# Fitting a helical minibinder to ToxS

The transmembrane regulatory protein ToxS presented a chemically mixed surface, with leucine, methionine and aromatic side chains lying among acidic, basic and polar groups. A binder had to cover the nonpolar patches without stripping water from charges or hydrogen-bonding groups that it could not partner.

Target sequence: MQNRHIAMGILLLSLLLSSWLYWGSDFKLEQVLTSREWQSKMVSLIKTNSNRPAMGPLSRVDVTSNVKYLPNGTYLRVSIVKLFSDDNSAESVINISEFGEWDISDNYLLVTPVEFKDISSNQSKDFTDEQLQLITQLFKMDAQQSRRVDIVNERTILFTSLSHGSTVLFSNS

Starting binder: SEEEEEAILMKMITILNKIIAISLKELKRASKQPPSEEIEKLKELLKMIIDISSELKDEAIQIIFD

A model of the two together, with the target as the first chain:
Amino acid sequence: MQNRHIAMGILLLSLLLSSWLYWGSDFKLEQVLTSREWQSKMVSLIKTNSNRPAMGPLSRVDVTSNVKYLPNGTYLRVSIVKLFSDDNSAESVINISEFGEWDISDNYLLVTPVEFKDISSNQSKDFTDEQLQLITQLFKMDAQQSRRVDIVNERTILFTSLSHGSTVLFSNS
Amino acid sequence: SEEEEEAILMKMITILNKIIAISLKELKRASKQPPSEEIEKLKELLKMIIDISSELKDEAIQIIFD
Repeated sequence: MQNRHIAMGILLLSLLLSSWLYWGSDFKLEQVLTSREWQSKMVSLIKTNSNRPAMGPLSRVDVTSNVKYLPNGTYLRVSIVKLFSDDNSAESVINISEFGEWDISDNYLLVTPVEFKDISSNQSKDFTDEQLQLITQLFKMDAQQSRRVDIVNERTILFTSLSHGSTVLFSNS
Repeated sequence: SEEEEEAILMKMITILNKIIAISLKELKRASKQPPSEEIEKLKELLKMIIDISSELKDEAIQIIFD
């Protein structure tokens, strides 16, 4: 009798804990995502082959982003895209403000942009206005994405891709 | 031509974005169902579709930059 009651209690507690973990995991991800503003930095080096002028003399792209996910399912992202030419003599800058919707299911975050506002500073004569517009268009097309999200801790999350590794988002406070 | 290749790649990216969005919508629908072996297999298939489509999108963007 006593052992049967203990075994049934352990079984019931195990079922409740398993159910809570299964149904509650997306809520924890939502709480962490909406709790603070997140930053990312990315540097891409582009091999310069002089036989391919589609992007002009582009050799390096630095992207710094800040994103705030709101509990109502919307987000605001501000990105600074810095473009460097082959000689690295000057930079062009594209500032992109992005507003959109986010949703999460089973550790996958979908980001769907709704509106973009972009301002470019063409201080360098290395890039034409057409080249800047193309790069801006590609950034906007890349902005809709779904990636697996893993919480490392309260200040660090990972977005994981199948073959390109992980992007780290972190909070500086 | 290079312009035609670029236009084709941009159309590919647009289609892949649609596939990703539909697949996540279906993943969300499947996640609201009671757990079963059939539902878990469906969720794994949808995750695979999202992952492969995201990878193909990243490759298409990289080709445009090269």

The binder had 66 residues and two helices. Each variant was compared with its parent, the best design up to that point. Nothing was measured in a laboratory: all structures and outcomes were computed.

## 1. E2Y+Q33A

Under E2Y+Q33A, the predicted interface became neither appreciably stronger nor weaker. The starting binder could not be placed reliably on ToxS, so there were no earlier contacts to compare. In the variant, Y2 in helix 1 lay against target N51 and P53, while loop residue A33 grazed target W23. The starting design remained the parent.

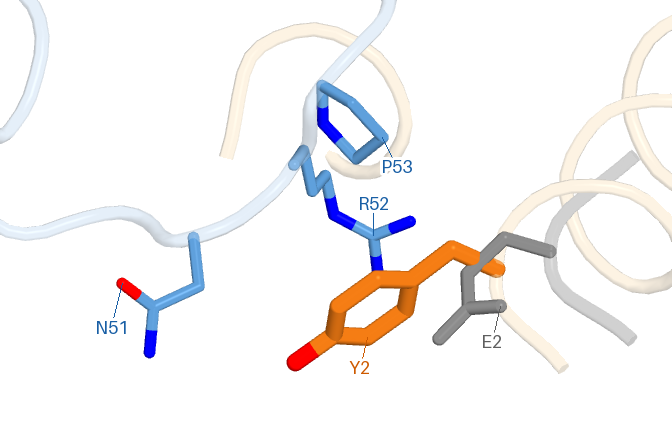
E2Y beside target N51, R52 and P53, with the old side chain gray, the new one orange and target residues blue. Throughout, dashed lines are the polar contacts of just the one model drawn; only those that persist from model to model count as bonds in the text.

## 2. I13L+K57H

After I13L+K57H, the binder was predicted to bind more loosely. I13L moved a side-chain branch in helix 1, and K57H replaced a flexible cation in helix 2 with a shorter, mostly neutral side chain. Neither parent nor variant had a dependable placement, so contacts could not explain the decline.

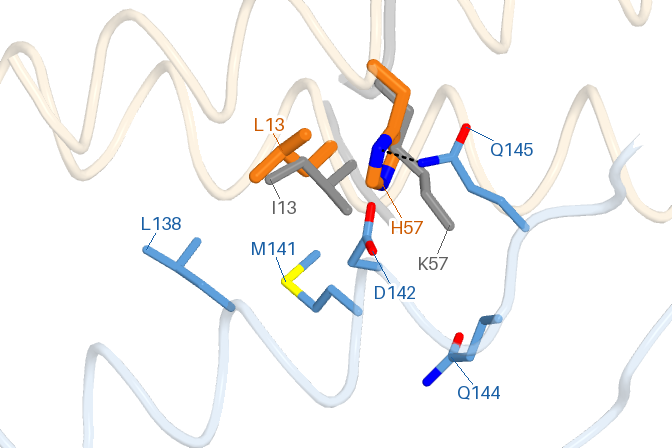
K57H and I13L with target L138, M141, D142, Q144 and Q145.

## 3. N17E+D51I

The N17E+D51I change hurt predicted binding. It added a negative charge to helix 1 and exchanged one in helix 2 for a branched hydrocarbon. The arrangement of the complex stayed uncertain, leaving the cause unresolved.

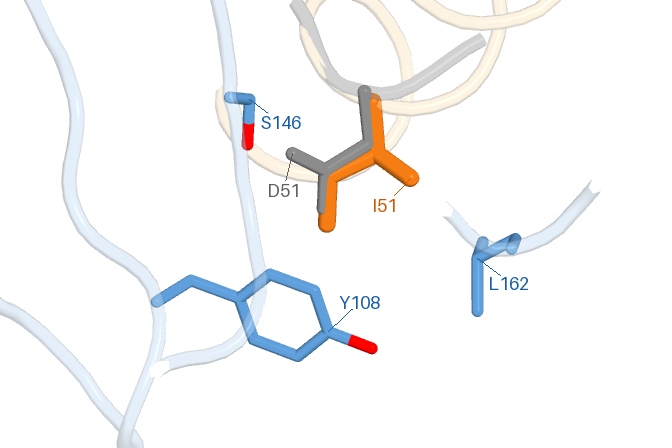
D51I near target Y108, S146 and L162, with the old binder superimposed on the new pose.

## 4. E6Y+K47W

Given E6Y+K47W, binding was expected to diminish. Each binder helix lost a charged residue and gained an aromatic one. Large rings can bury considerable surface when they find a matching site, but neither design was positioned reliably enough to judge their fit.

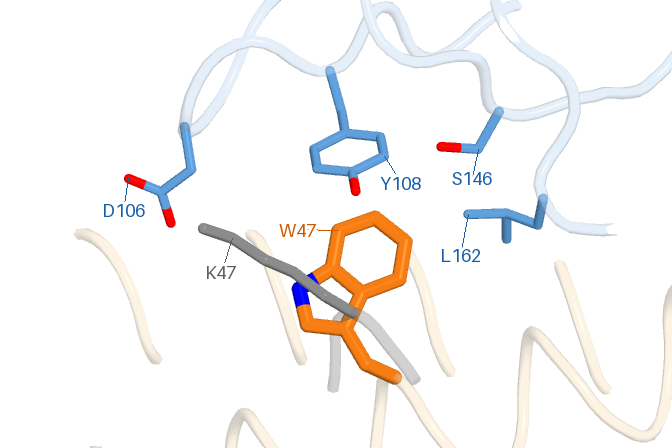
Binder K47W with target D106, Y108, S146 and L162.

## 5. I61M+D66N

Under I61M+D66N, the modelled interface became stronger, and the binder took up a well-defined position that its parent had lacked. M61 in helix 2 rested against target L138 and D142. The terminal N66 lay against target K47 and hydrogen-bonded to its backbone.

Flexible methionine may have fitted better than isoleucine, and asparagine's amide can donate hydrogen bonds that a carboxylate cannot. Their contributions were not separated, and both were carried forward in the new parent.

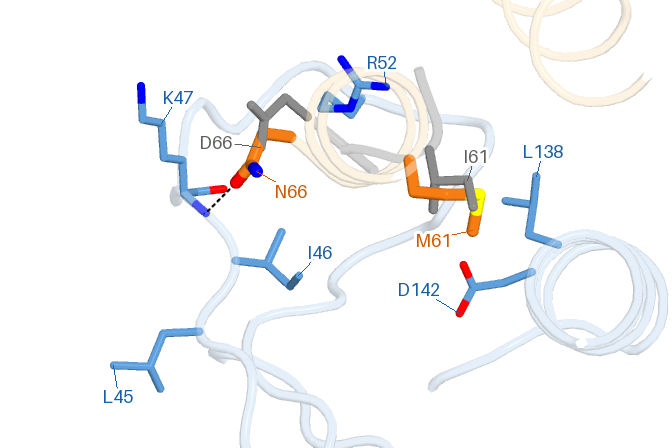
D66N and I61M with target I46, K47, R52, L138 and D142.

## 6. E2S+K43R

After E2S+K43R, looser binding was predicted. E2 had rested on target P53, whereas the smaller S2 only brushed target N51, R52 and P53, and binder E6 lost its salt bridge to target R52. In helix 2, R43 kept lysine's salt bridge to target D106 and added packing and a hydrogen bond with target Y22. Losses near the N terminus may have outweighed those additions.

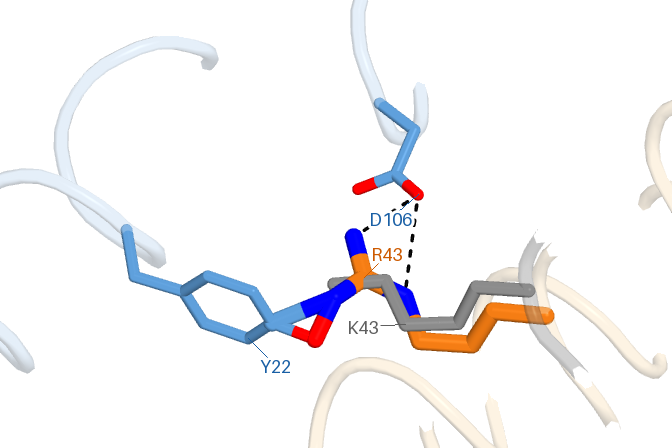
K43R beside target Y22 and D106.

## 7. K47F+N66Y

The K47F+N66Y change severely hurt predicted binding. Binder K47 in helix 2 had lain against target Y108 and formed a salt bridge with target D106, which phenylalanine could not preserve. N66Y put a bulky ring where asparagine had bonded to the backbone of target K47. Either mutation could have contributed, and the variant had no reliable placement.

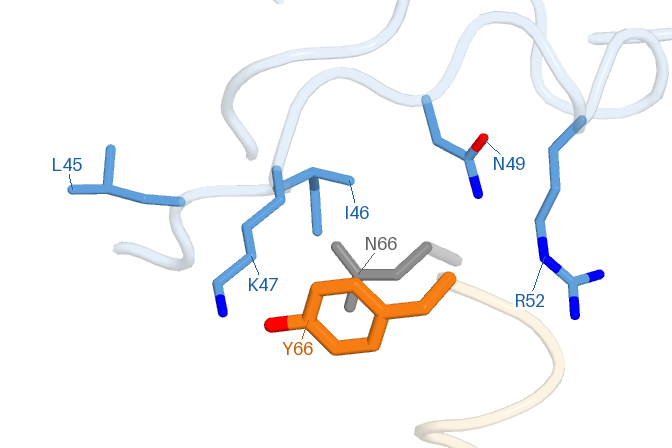
N66Y with target L45, I46, K47, N49 and R52.

## 8. A21E+L24R

Given A21E+L24R, binding was expected to be greatly diminished. In helix 1, A21 had lightly contacted target L110 and Q144, while L24 had packed against target D103, Y108 and L110. The variant lost its defined position. Long, charged side chains plausibly cost too much to bury on this partly nonpolar patch, even with an acid near the arginine.

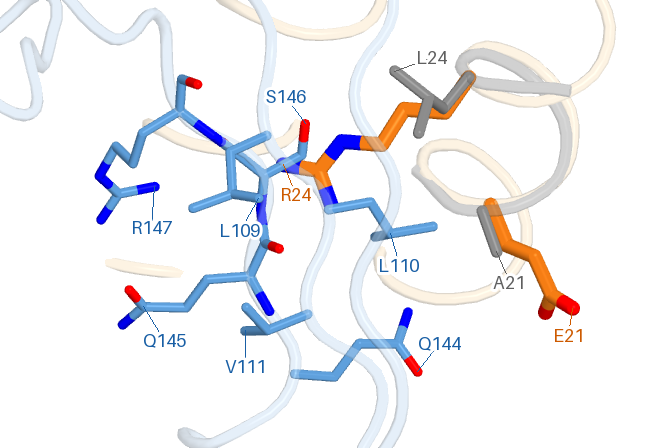
L24R and A21E near target L109, L110, Q144 and S146, with the variant superimposed on the earlier design's pose.

## 9. M10K+D58G

Under M10K+D58G, the computed interface became much weaker and its geometry uncertain. M10 in helix 1 had covered target Q137, L138 and M141, a largely nonpolar surface ill suited to lysine's charge. D58 in helix 2 had paired with target R147 and contacted target H164, although it lay near the like charge of target D142. Glycine removed that side chain and tends to destabilize helices, so both mutations were plausible causes.

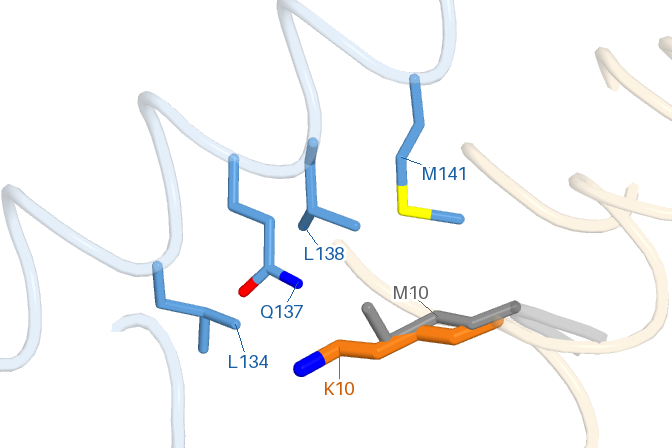
M10K with target L134, Q137, L138 and M141.

## 10. K32W

After K32W, the binder was expected to hold less tightly. K32, at the end of helix 1, had only skimmed target W23, and tryptophan found no persistent contact. Elsewhere, binder L24 lost its packing against target Y108, and binder S54 lost its hydrogen bond to the backbone of target S146. These distant losses suggested a shift in how the binder sat.

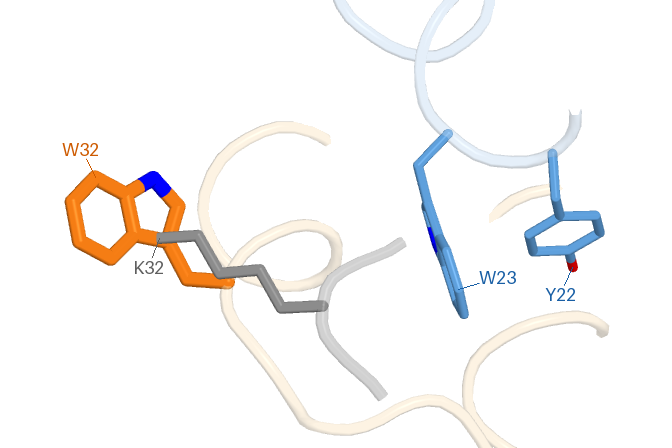
K32W with target Y22 and W23.

## 11. D58E+Q62D

The D58E+Q62D change in helix 2 impaired modelled binding. E58 hydrogen-bonded to target S161 and S163 instead of pairing with target R147, while D62 lost glutamine's slight contact with target H164. Binder E6 also lost its salt bridge to target R52, and binder L24 its contact with target Y108. Keeping the charge at position 58 did not keep its partners, perhaps because glutamate reached too far.

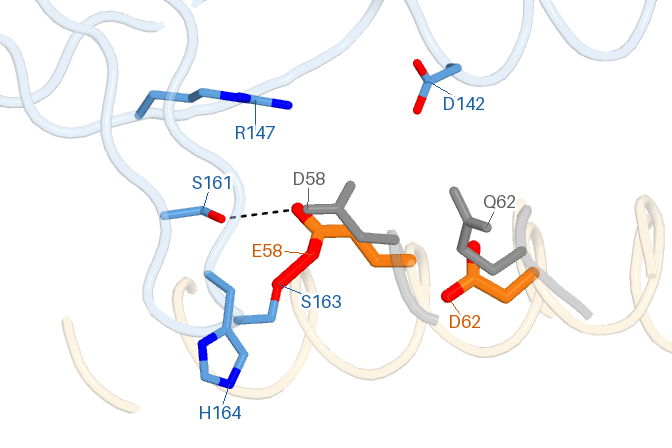
D58E and Q62D with target D142, R147, S161, S163 and H164.

## 12. D58E+M61F

Given D58E+M61F, weaker binding was expected. The acid that had paired with target R147 was again lengthened, and a rigid ring replaced the methionine lying against target L138 and D142. No trustworthy contacts emerged. The result was consistent with a preference for aspartate at 58, although D58E was never tested alone.

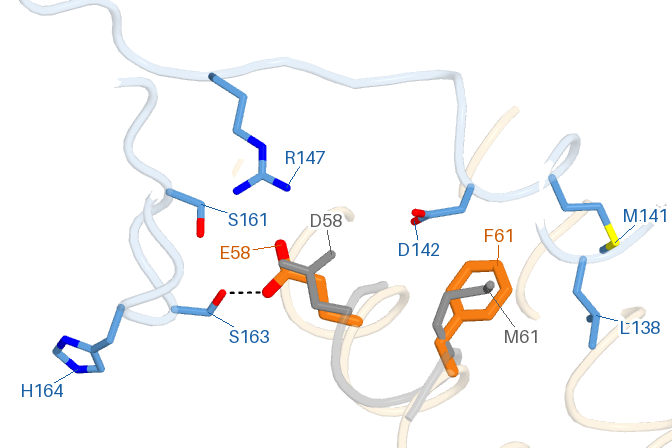
D58E and M61F with target L138, M141, D142, R147 and H164.

## 13. N17S+D51L

Under N17S+D51L, the predicted interface became far weaker, and the binder could no longer be placed with confidence. N17 had hydrogen-bonded to the backbone of target M141 and, through its own backbone, to target Q144. D51 had hydrogen-bonded to target Y108 while contacting it and target L162. Serine may have been too short to substitute for asparagine, and leucine's side chain could not accept a hydrogen bond.

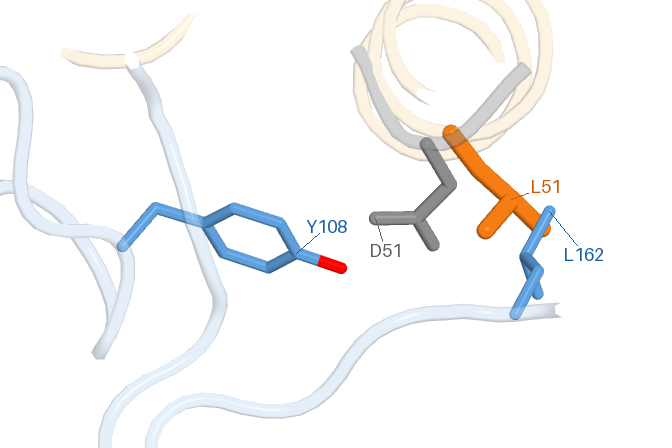
D51L near target Y108 and L162, with the variant overlaid on the earlier design's pose.

## 14. S31D

After S31D, the binder was predicted to bind more loosely. The backbone of S31, late in helix 1, had hydrogen-bonded to target Y22 and W23. Aspartate instead sat close to target D26 and D106, making charge repulsion a likely cause. Binder K43 also lost its salt bridge to target D106, and binder P35 its contact with target Y22.

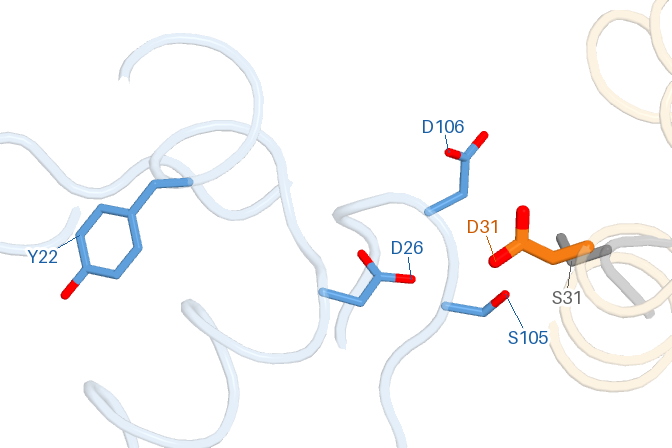
S31D with target Y22, D26, S105 and D106.

## 15. K57L+E59R

The K57L+E59R change greatly hurt computed binding and left the complex poorly defined. K57 had hydrogen-bonded to the backbone of target M141, D142 and Q144, around the end of a helix. Exposed carbonyls at such a site suit lysine's ammonium group, which leucine lacks. E59, also in helix 2, had merely grazed target S163 and H164. Losing lysine therefore seemed the likelier cause, though it was not isolated.

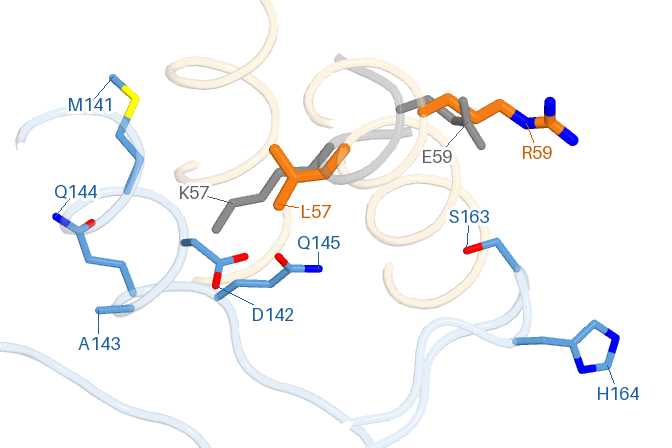
K57L and E59R with target M141, D142, Q144, S163 and H164.

## 16. E6I+E55D

Given E6I+E55D, binding was expected to improve greatly. In helix 1, E6I exchanged a salt bridge with target R52 for a light contact with target A54. In helix 2, D55 still lay against target L162 but lacked glutamate's packing and hydrogen bond with target S163.

These local changes did not explain the gain. However, hydrogen bonds appeared between binder E2 and the backbone of target A54, binder K43 and target Y22, and binder E59 and target H164, suggesting a better overall fit. Both mutations passed into the new parent, with neither earning separate credit.

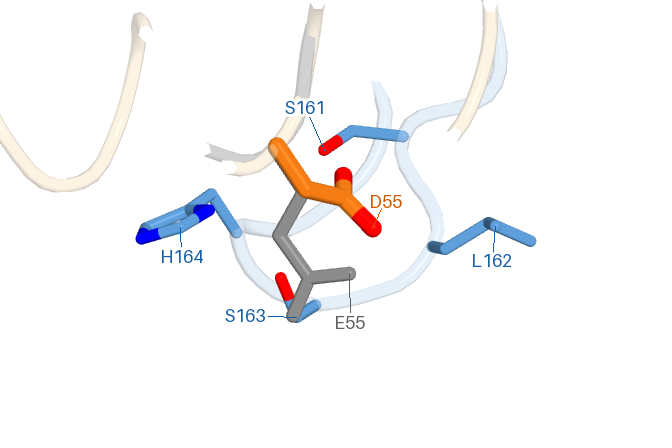
E55D beside target S161, L162, S163 and H164.

## 17. L24F

Under L24F, the modelled interface became stronger. In the parent, L24 had contacted target Y108 and L110. Phenylalanine kept both and also reached target D103, I104 and S105, so its broad, uncharged ring probably covered these strands more fully. Binder E59 gained packing against target H164, while binder K43 lost its hydrogen bond to target Y22. This variant became the parent.

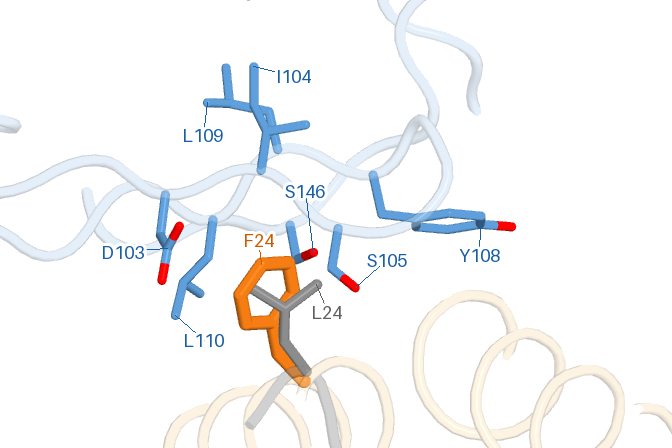
L24F with target D103, I104, S105, Y108 and L110.

## 18. S31T+I63Q

After S31T+I63Q, the binder was predicted to bind about as before. Threonine preserved the hydrogen bond that S31 made to target S105 in this parent. Position 63 in helix 2 bonded to target R52 through the binder backbone in both designs, which may explain its tolerance. Binder L27 lost contact with target D106, and the parent was retained.

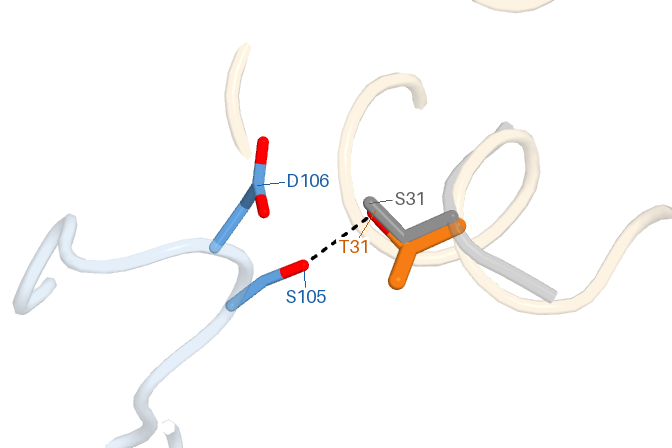
S31T beside target S105 and D106.

## What the predictions favored

The best design was variant 17, which carried E6I+L24F+E55D+I61M+D66N and had a confidently modelled interface, with far better predicted binding than the start.

Final binder: SEEEEIAILMKMITILNKIIAISFKELKRASKQPPSEEIEKLKELLKMIIDISSDLKDEAMQIIFN

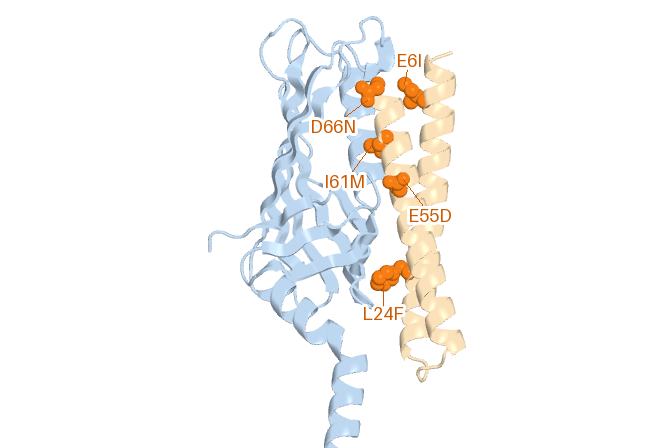
The whole final complex, with ToxS pale blue, the binder pale orange and side chains that differ from the start as orange spheres.

The predictions favored nonpolar side chains over two regions of ToxS. Binder I6, M10, I13, M61, I64 and F65 gathered around the target helix bearing L134, L138 and M141, while binder F24, L27 and I50 covered the strand surface around target Y108. Only for F24 was a benefit isolated by a single mutation.

Around these patches, the favored design used polar groups of suitable reach. Amides at binder 17 and 66, serine at 54 and lysine at 57 bonded to the target backbone. Aspartates at binder 51, 55 and 58 met target Y108, S163 and R147, respectively, with the bond to S163 present again in the final complex. Lysines at binder 28, 43 and 47 complemented target D103 and D106, and a small hydroxyl side chain suited position 31.

The predictions disfavored an acid at binder 31 and tryptophan at 32. With less certainty, because the mutations came in pairs, they also argued against charges at 10, 21 and 24, against lengthening or removing the acid at 58, and against hydrophobic replacements for the polar contacts at 47, 51, 57 and 66.